Mutating a minibinder against Cor a 1

The target is the major pollen allergen Cor a 1 (isoforms 5, 6, 11 and 16).

Target sequence: MGVFNYEVETPSVIPAARLFKSYVLDGDKLIPKVAPQAITSVENVEGNGGPGTIKNITFGEGSRYKYVKERVDEVDNTNFTYSYTVIEGDVLGDKLEKVCHELKIVAAPGGGSILKISSKFHAKGDHEINAEEMKGAKEMAEKLLRAVETYLLAHSAEYN

Starting binder sequence: MESPLKRALRALAEELDEAMEEEEGKDIRGELEILRKVLIAVEENAENPEEAEAIKRRLRSAFYEFLFGDEDPSDFMVKLLEILVEIIESD

Co-folded model of the target and the binder:
Amino acid sequence: MGVFNYEVETPSVIPAARLFKSYVLDGDKLIPKVAPQAITSVENVEGNGGPGTIKNITFGEGSRYKYVKERVDEVDNTNFTYSYTVIEGDVLGDKLEKVCHELKIVAAPGGGSILKISSKFHAKGDHEINAEEMKGAKEMAEKLLRAVETYLLAHSAEYN
Amino acid sequence: MESPLKRALRALAEELDEAMEEEEGKDIRGELEILRKVLIAVEENAENPEEAEAIKRRLRSAFYEFLFGDEDPSDFMVKLLEILVEIIESD
């Protein structure tokens, strides 16, 4: 069957709408600004941000990977959902055909939010995908969230 | 006669110092919450936008080196305290 599921929830003190507007809708500009050693650039090689857009993401120095191409599958600013697929990049190596991600941000009791990511790792052939490979994606996503969160706390007038 | 910013940062530096003493062997989430309070205090109390931006960039850069580098949480908390003390004593 060759599909390996991974799910993670990460709480944030930032309200859901503000986090979606910054981290997702303006993430292509904001993330390289706040975390350039993790992600150097995000460029649209096709499309303008809606479904079908192809993005090239260049990783920073120190990463064992150089780049990914992602296809935007769905953007829902009403429900704060964003779906995208890693379709190319050295992160796929020889084991992965693609990785599908679904991101949703929900309001948390007490005023912040919870960022939920559900990922499906599609293996090539009979390959097994080990927990360390999936854990690394979780750790990077959390670091990026914390970088954006810190920026937003320092700039209370932005993304409201 | 201390400025509102320095007064706020002094209170937070004391809170940080206490948290560092209490958190031996513990999750550092309390200290990270203090960083959040510091950023809010700078936004709310700095006298001009240039001062606020300079301080926020410095704090963000230090957190950044911790987040993506090899520093352990206790080293970051010491660095945060040092930055606060420098600001408090600068004028």

Every structure and binding effect here is predicted by computation, not measured in a laboratory.

1. Does E23P bring stronger predicted binding than the starting design has? Result: No, the two roughly match. Binder position 23 lies in a loop, where neither glutamate nor proline steadily touches the target, which probably explains the tolerance. The starting design remains the best design so far.

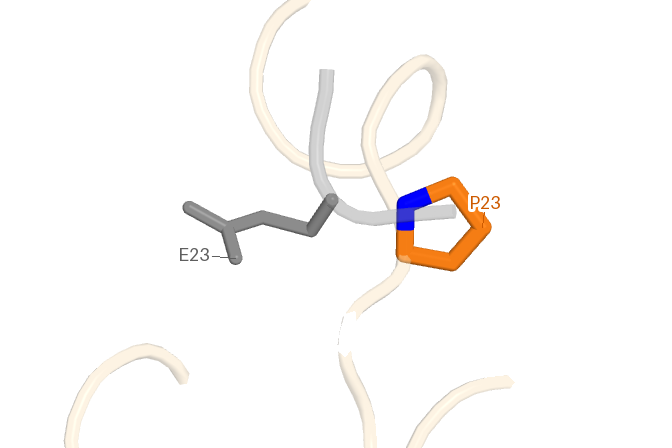
E23P with the old binder laid onto the new pose, old side chain gray and new orange; target residues, blue in close-ups, are too distant to appear. The close-ups each come from a single predicted structure, whose polar contacts are dashed; the text follows the consensus of the predictions, so the two can differ.

2. Is predicted binding worse or better with F63L? Result: Worse. In the binder's third helix, Phe63 rests against target Arg146 and Thr150. The mutant has no reliable binding pose, suggesting that leucine cannot replace the broad aromatic face.

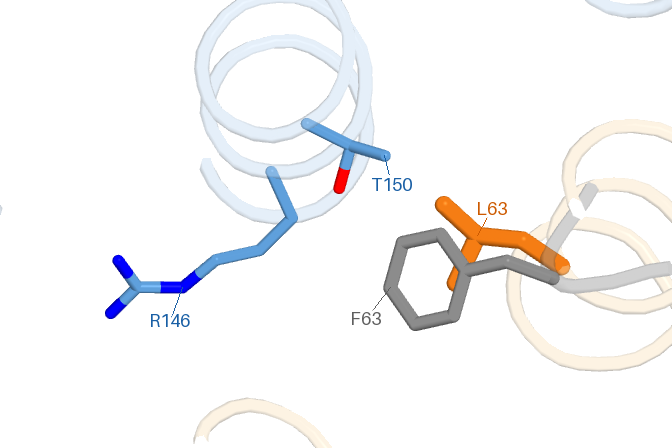
F63L beside target Arg146 and Thr150.

3. Would one anticipate weaker binding from E53R with Y64F? Result: Yes, weaker binding is predicted. Binder Glu53 hydrogen-bonds to target His155, while Tyr64 covers target Val34 through Gln37 and hydrogen-bonds to the Ala35 backbone. Reversing the charge or removing the hydroxyl could each hurt, but the mutant's pose is too uncertain to say.

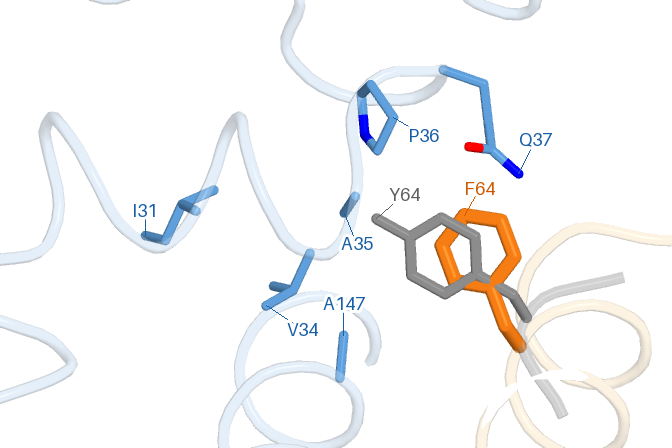
Y64F near target Val34, Ala35, Pro36 and Gln37.

4. True or false: E53K, R60Q and F68L together change predicted binding very little. Result: False; it deteriorates, and no dependable pose emerges. Besides Glu53's hydrogen bond, the binder risks Arg60's contact with target Tyr151 and Phe68's fit among target Ala35, Ala38, Lys143 and Ala147. The blame cannot be divided.

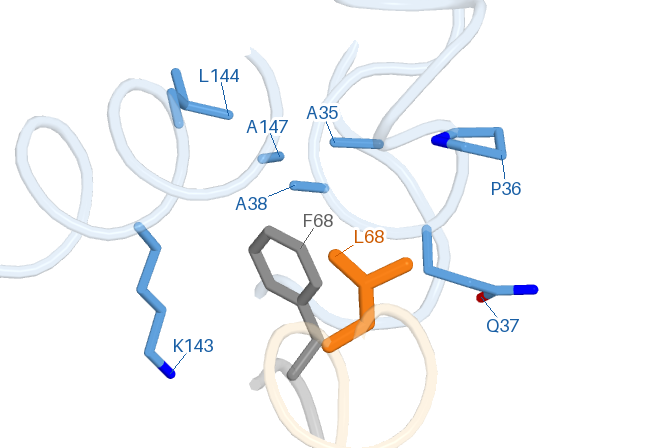
F68L among target Ala35, Ala38, Lys143 and Ala147.

5. Suppose we are considering ordering the mutant with E53Q and K56V. Should it bind better or worse? Result: Worse; predicted binding drops, and its placement is uncertain. Binder Lys56 lies against target Ala154 and hydrogen-bonds to its backbone, which valine's side chain cannot do. Losing the charge of Glu53, next to target His155, may also contribute.

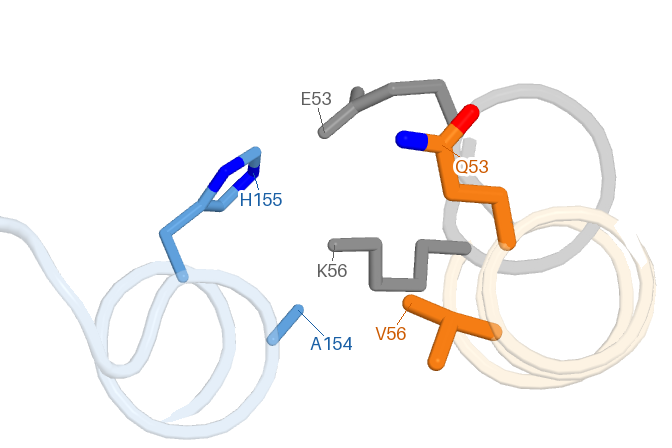
K56V and E53Q by target Ala154 and His155.

6. Does L35V with L59V reduce the binder's predicted affinity? Result: No, it raises it greatly. Neither leucine, in the second and third helices respectively, steadily touches the target. Val35 only grazes target Thr150, and Val59 stays clear. Elsewhere, binder Arg36 gains a salt bridge to target Glu149, though it also nears the like-charged Arg146, and binder Leu39 trades target Ala154 for Thr150. The smaller side chains may let the helices settle differently. Both carry forward in the new best design so far.

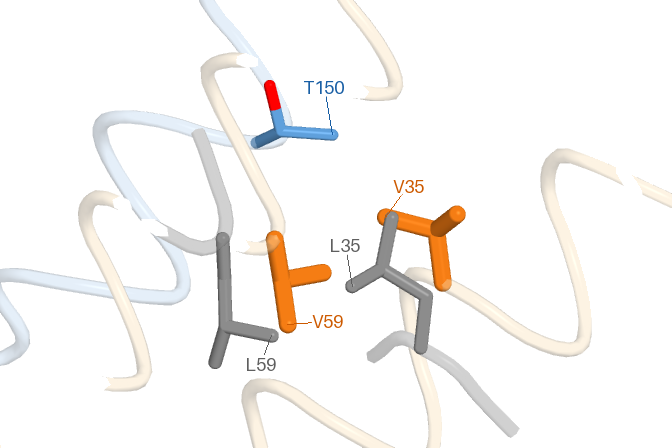
L35V and L59V with target Thr150.

7. Does E43Q with F68L bring stronger predicted binding than the best design so far? Result: No, binding weakens sharply, leaving no trustworthy pose. Binder Glu43 hydrogen-bonds to the backbone of target Ser156, and Phe68's contacts now include target Leu144. Leucine may underfill that largely nonpolar patch, though neither mutation is isolated.

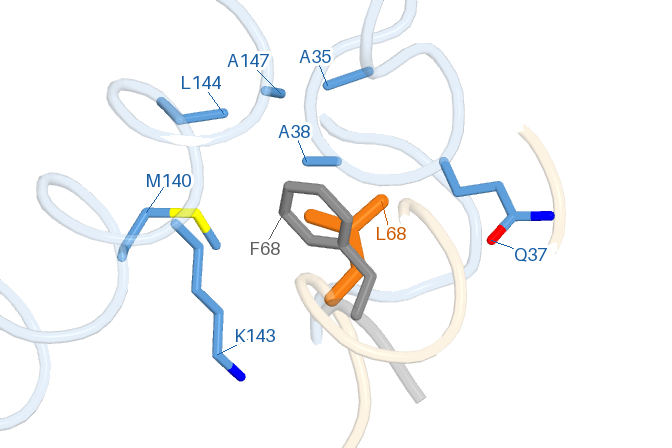
F68L near target Ala35, Ala38, Lys143, Leu144 and Ala147.

8. Is predicted binding worse or better with L32M, E43Q and F63Y? Result: Much worse. Binder Leu32 touches target Arg146, and methionine also reaches Glu149 and Thr150. Tyr63 keeps phenylalanine's contact with Thr150. However, Gln43 only brushes target Ser156, without the hydrogen bond, and binder Leu39 and Ile40 lose hold of target Thr150 and Leu153. E43Q has now appeared in two large declines, making it a suspect, though never tested alone.

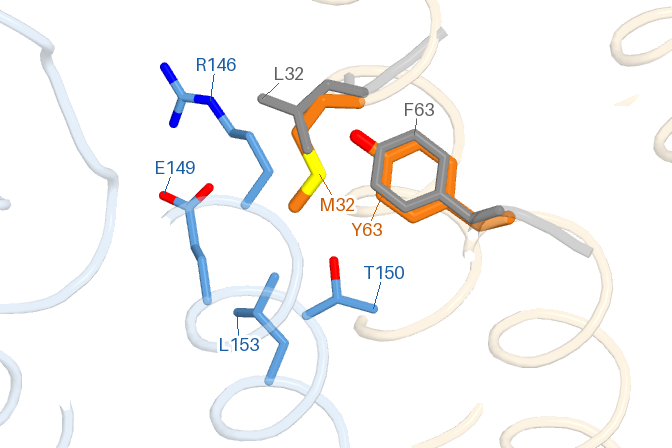
L32M and F63Y facing target Arg146, Glu149, Thr150 and Leu153.

9. Would one anticipate weaker binding from R36K? Result: Yes, far weaker binding is predicted. Like arginine, lysine in this second-helix position touches target Val13 and Leu153 and forms a salt bridge with Glu149. Farther off, binder Tyr64 moves from target Ala35 and Gln37 toward Ala147 and Thr150. These contacts do not readily explain so large a loss, but preserving charge is evidently not enough.

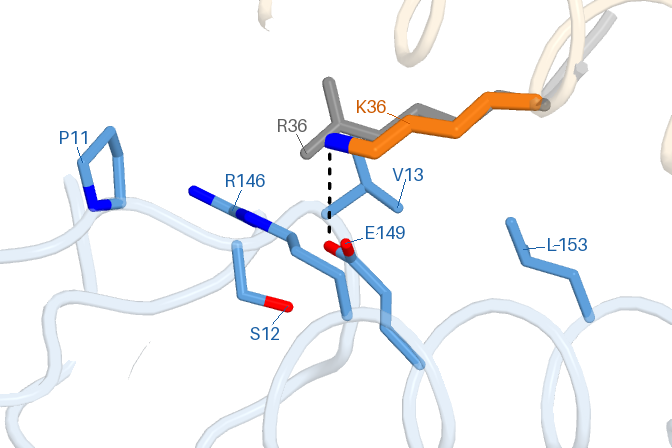
R36K beside target Val13, Arg146, Glu149 and Leu153.

10. True or false: K56L with L67E changes predicted binding very little. Result: False; it deteriorates badly, with no settled pose. Binder Leu67 lies on target Arg146 and Ala147, its backbone hydrogen-bonded to Lys143. Glutamate might seem suited to those positive neighbours, but it puts a charge where a nonpolar side chain fitted. Leu56, meanwhile, cannot make lysine's hydrogen bond to target Ala154. Either could be responsible.

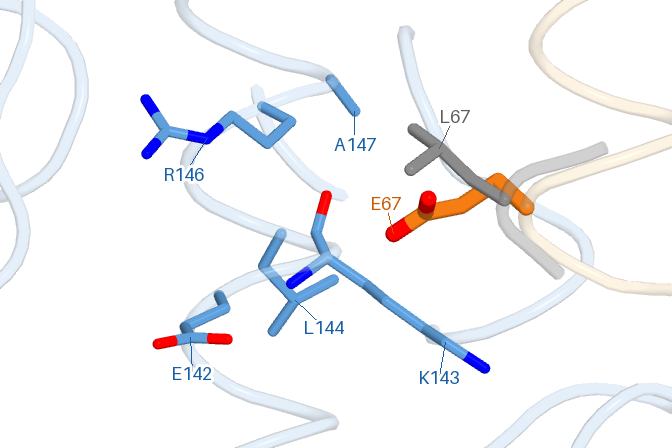
L67E near target Lys143, Arg146 and Ala147.

11. Before ordering the mutant with R60W and L67A, should we expect better or worse binding? Result: Far worse, by prediction. The binder adopts a different pose. Whereas its Arg60 touches target Thr150 and Tyr151, Trp60 meets Val13, Arg146, Glu149 and Leu153 and hydrogen-bonds to Thr150. Binder Ala67 keeps none of leucine's steady contacts. Added bulk, a lost anchor or both may drive the rearrangement.

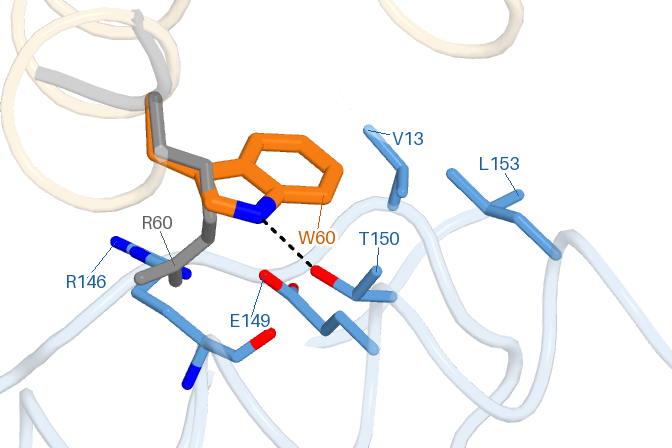
R60W with target Val13, Arg146, Glu149, Thr150 and Leu153, the old binder laid onto the new pose.

12. Does R57E reduce predicted affinity? Result: No, it raises it. Arg57, in the binder's third helix, has no steady target contact, while glutamate just reaches target His155, plausibly a better partner for an acid. Binder Arg60 gains contact with target Ala154 and Tyr64 with Val34, although Glu43 loses its hydrogen bond to Ser156, so that bond seems dispensable here. R57E joins the best design so far.

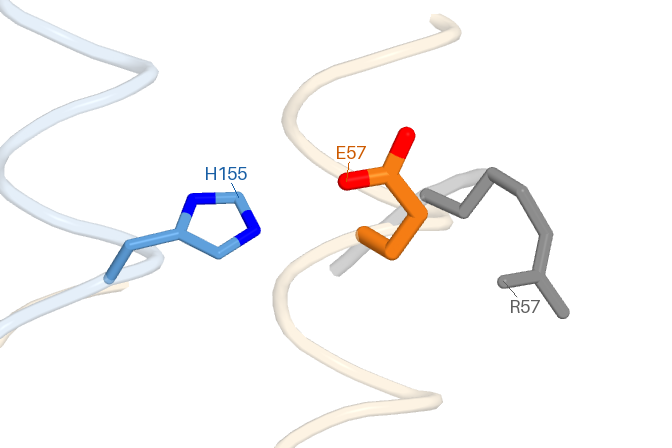
R57E next to target His155.

13. Does K56I with F68Y bring stronger predicted binding? Result: No, it weakens greatly, and the pose is unreliable. Isoleucine gives up binder Lys56's hydrogen bond to target Ala154, while tyrosine brings a hydroxyl to Phe68's mostly nonpolar site. Both are plausible costs, and they cannot be separated.

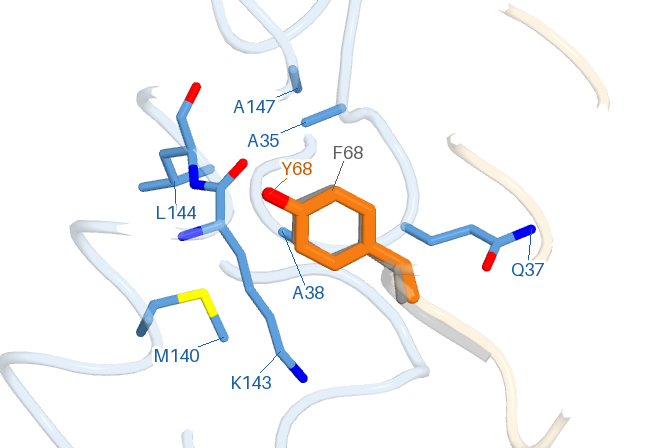
F68Y among target Ala35, Ala38, Leu144 and Ala147, the mutant laid onto the earlier design's pose.

14. Is predicted binding worse or better with L32F? Result: Worse. In the binder's second helix, phenylalanine keeps leucine's contact with target Arg146 and adds Glu149. Binder Arg36, one turn along, loses its salt bridge to Glu149, and Arg60 leaves target Ala154. The ring may be competing with Arg36 for space.

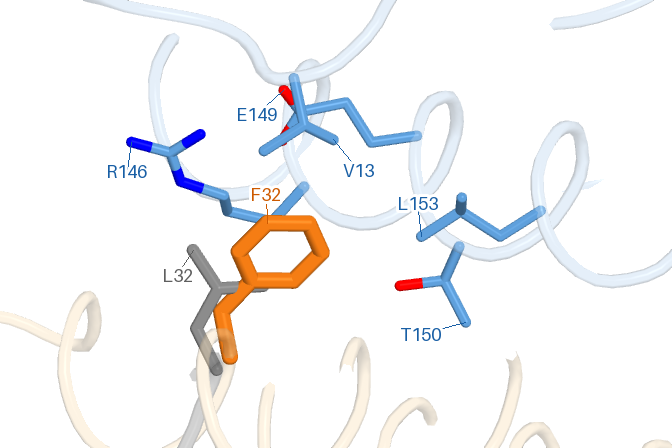
L32F beside target Arg146 and Glu149.

15. Would one anticipate weaker binding from L32D, K56V and F68D together? Result: Yes, much weaker binding is predicted, without a credible pose. Short, charged aspartates replace binder Leu32, on target Arg146, and Phe68, by target Leu144, and valine removes Lys56's hydrogen-bonding group. Any attraction to target Arg146 or Lys143 apparently fails to cover the combined cost.

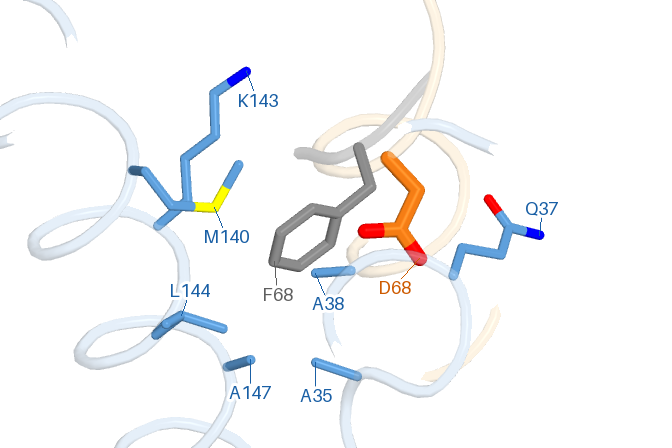
F68D near target Ala38, Lys143, Leu144 and Ala147, the mutant laid onto the earlier design's pose.

16. True or false: F68I changes predicted binding very little. Result: False; it deteriorates steeply, and the binder cannot be placed with confidence. Here position 68 changes alone. Isoleucine is still hydrophobic, so the patch around target Ala35, Ala38, Leu144 and Ala147 seems to need phenylalanine's size and flat shape too.

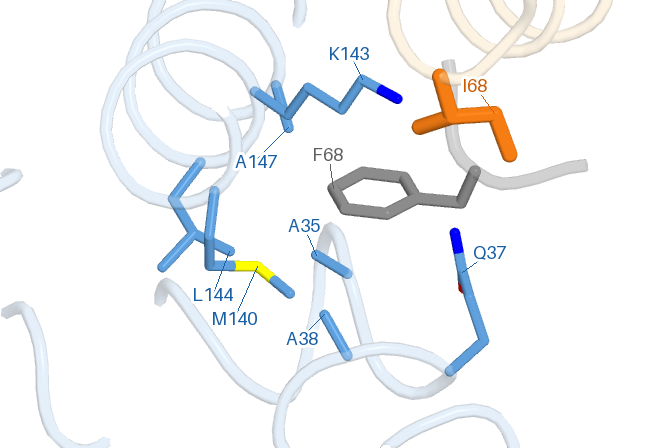
F68I among target Ala35, Ala38, Lys143, Leu144 and Ala147.

17. If we order the mutant with L32F, R36Y and R60A, should it bind better or worse than the best design so far? Result: Better; predicted binding improves. Binder Phe32 extends beyond leucine's contact with target Arg146 to Val13, Glu149 and Leu153. Tyr36 keeps arginine's contacts with Val13 and Leu153, shedding both the salt bridge and the like-charge approach to Arg146. Ala60 only skims target Thr150 and Ala154, while binder Tyr64 shifts onto Ala147 and Thr150, perhaps using space Arg60 vacates. Since L32F alone lowers predicted binding, its value may depend on its companions. All three are kept.

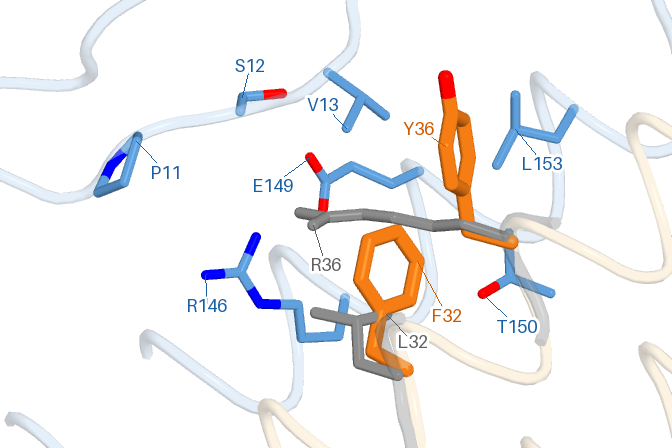
R36Y and L32F against target Val13, Arg146, Glu149 and Leu153.

This last mutant is the best overall, with a confidently modelled interface and far better predicted binding than the start. It carries L32F, L35V, R36Y, R57E, L59V and R60A.

Final binder sequence: MESPLKRALRALAEELDEAMEEEEGKDIRGEFEIVYKVLIAVEENAENPEEAEAIKERVASAFYEFLFGDEDPSDFMVKLLEILVEIIESD

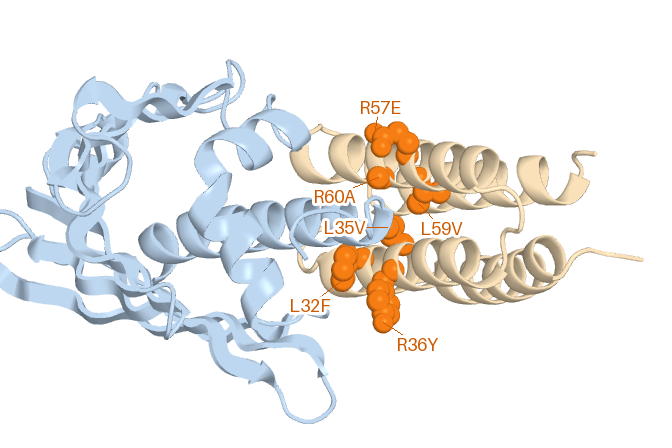
The whole final complex, target pale blue and binder pale orange, with side chains that differ from the start as orange spheres.

What does this target want? The predictions favor aromatic and nonpolar side chains along its helix from Lys143 to Ala154. Binder Phe68 fills the patch between that helix and target Ala35 and Ala38, Phe63 covers Arg146 and Thr150, and Leu67 lies on Lys143, Arg146 and Ala147. Binder Tyr64 spans target Val34, Ala147, Thr150 and Tyr151. From the binder's second helix, Phe32 and Tyr36 meet target Val13 and Leu153, with Leu39 alongside; these two rings are favored as a set with a small Ala60.

At the edge, the predictions favor polar partners: in the final model, binder Lys56 hydrogen-bonds to the target's Ala154 backbone, Glu57 to His155 and Glu43 to Ser156. Behind the interface, they favor valines at binder positions 35 and 59, tested only as a pair.

They disfavor leucine at binder position 63, isoleucine at 68, and lysine at 36 or phenylalanine at 32 as lone changes. Replacing Glu43, Glu53, Lys56 or Leu67 also accompanies weaker predicted binding, though always alongside other mutations.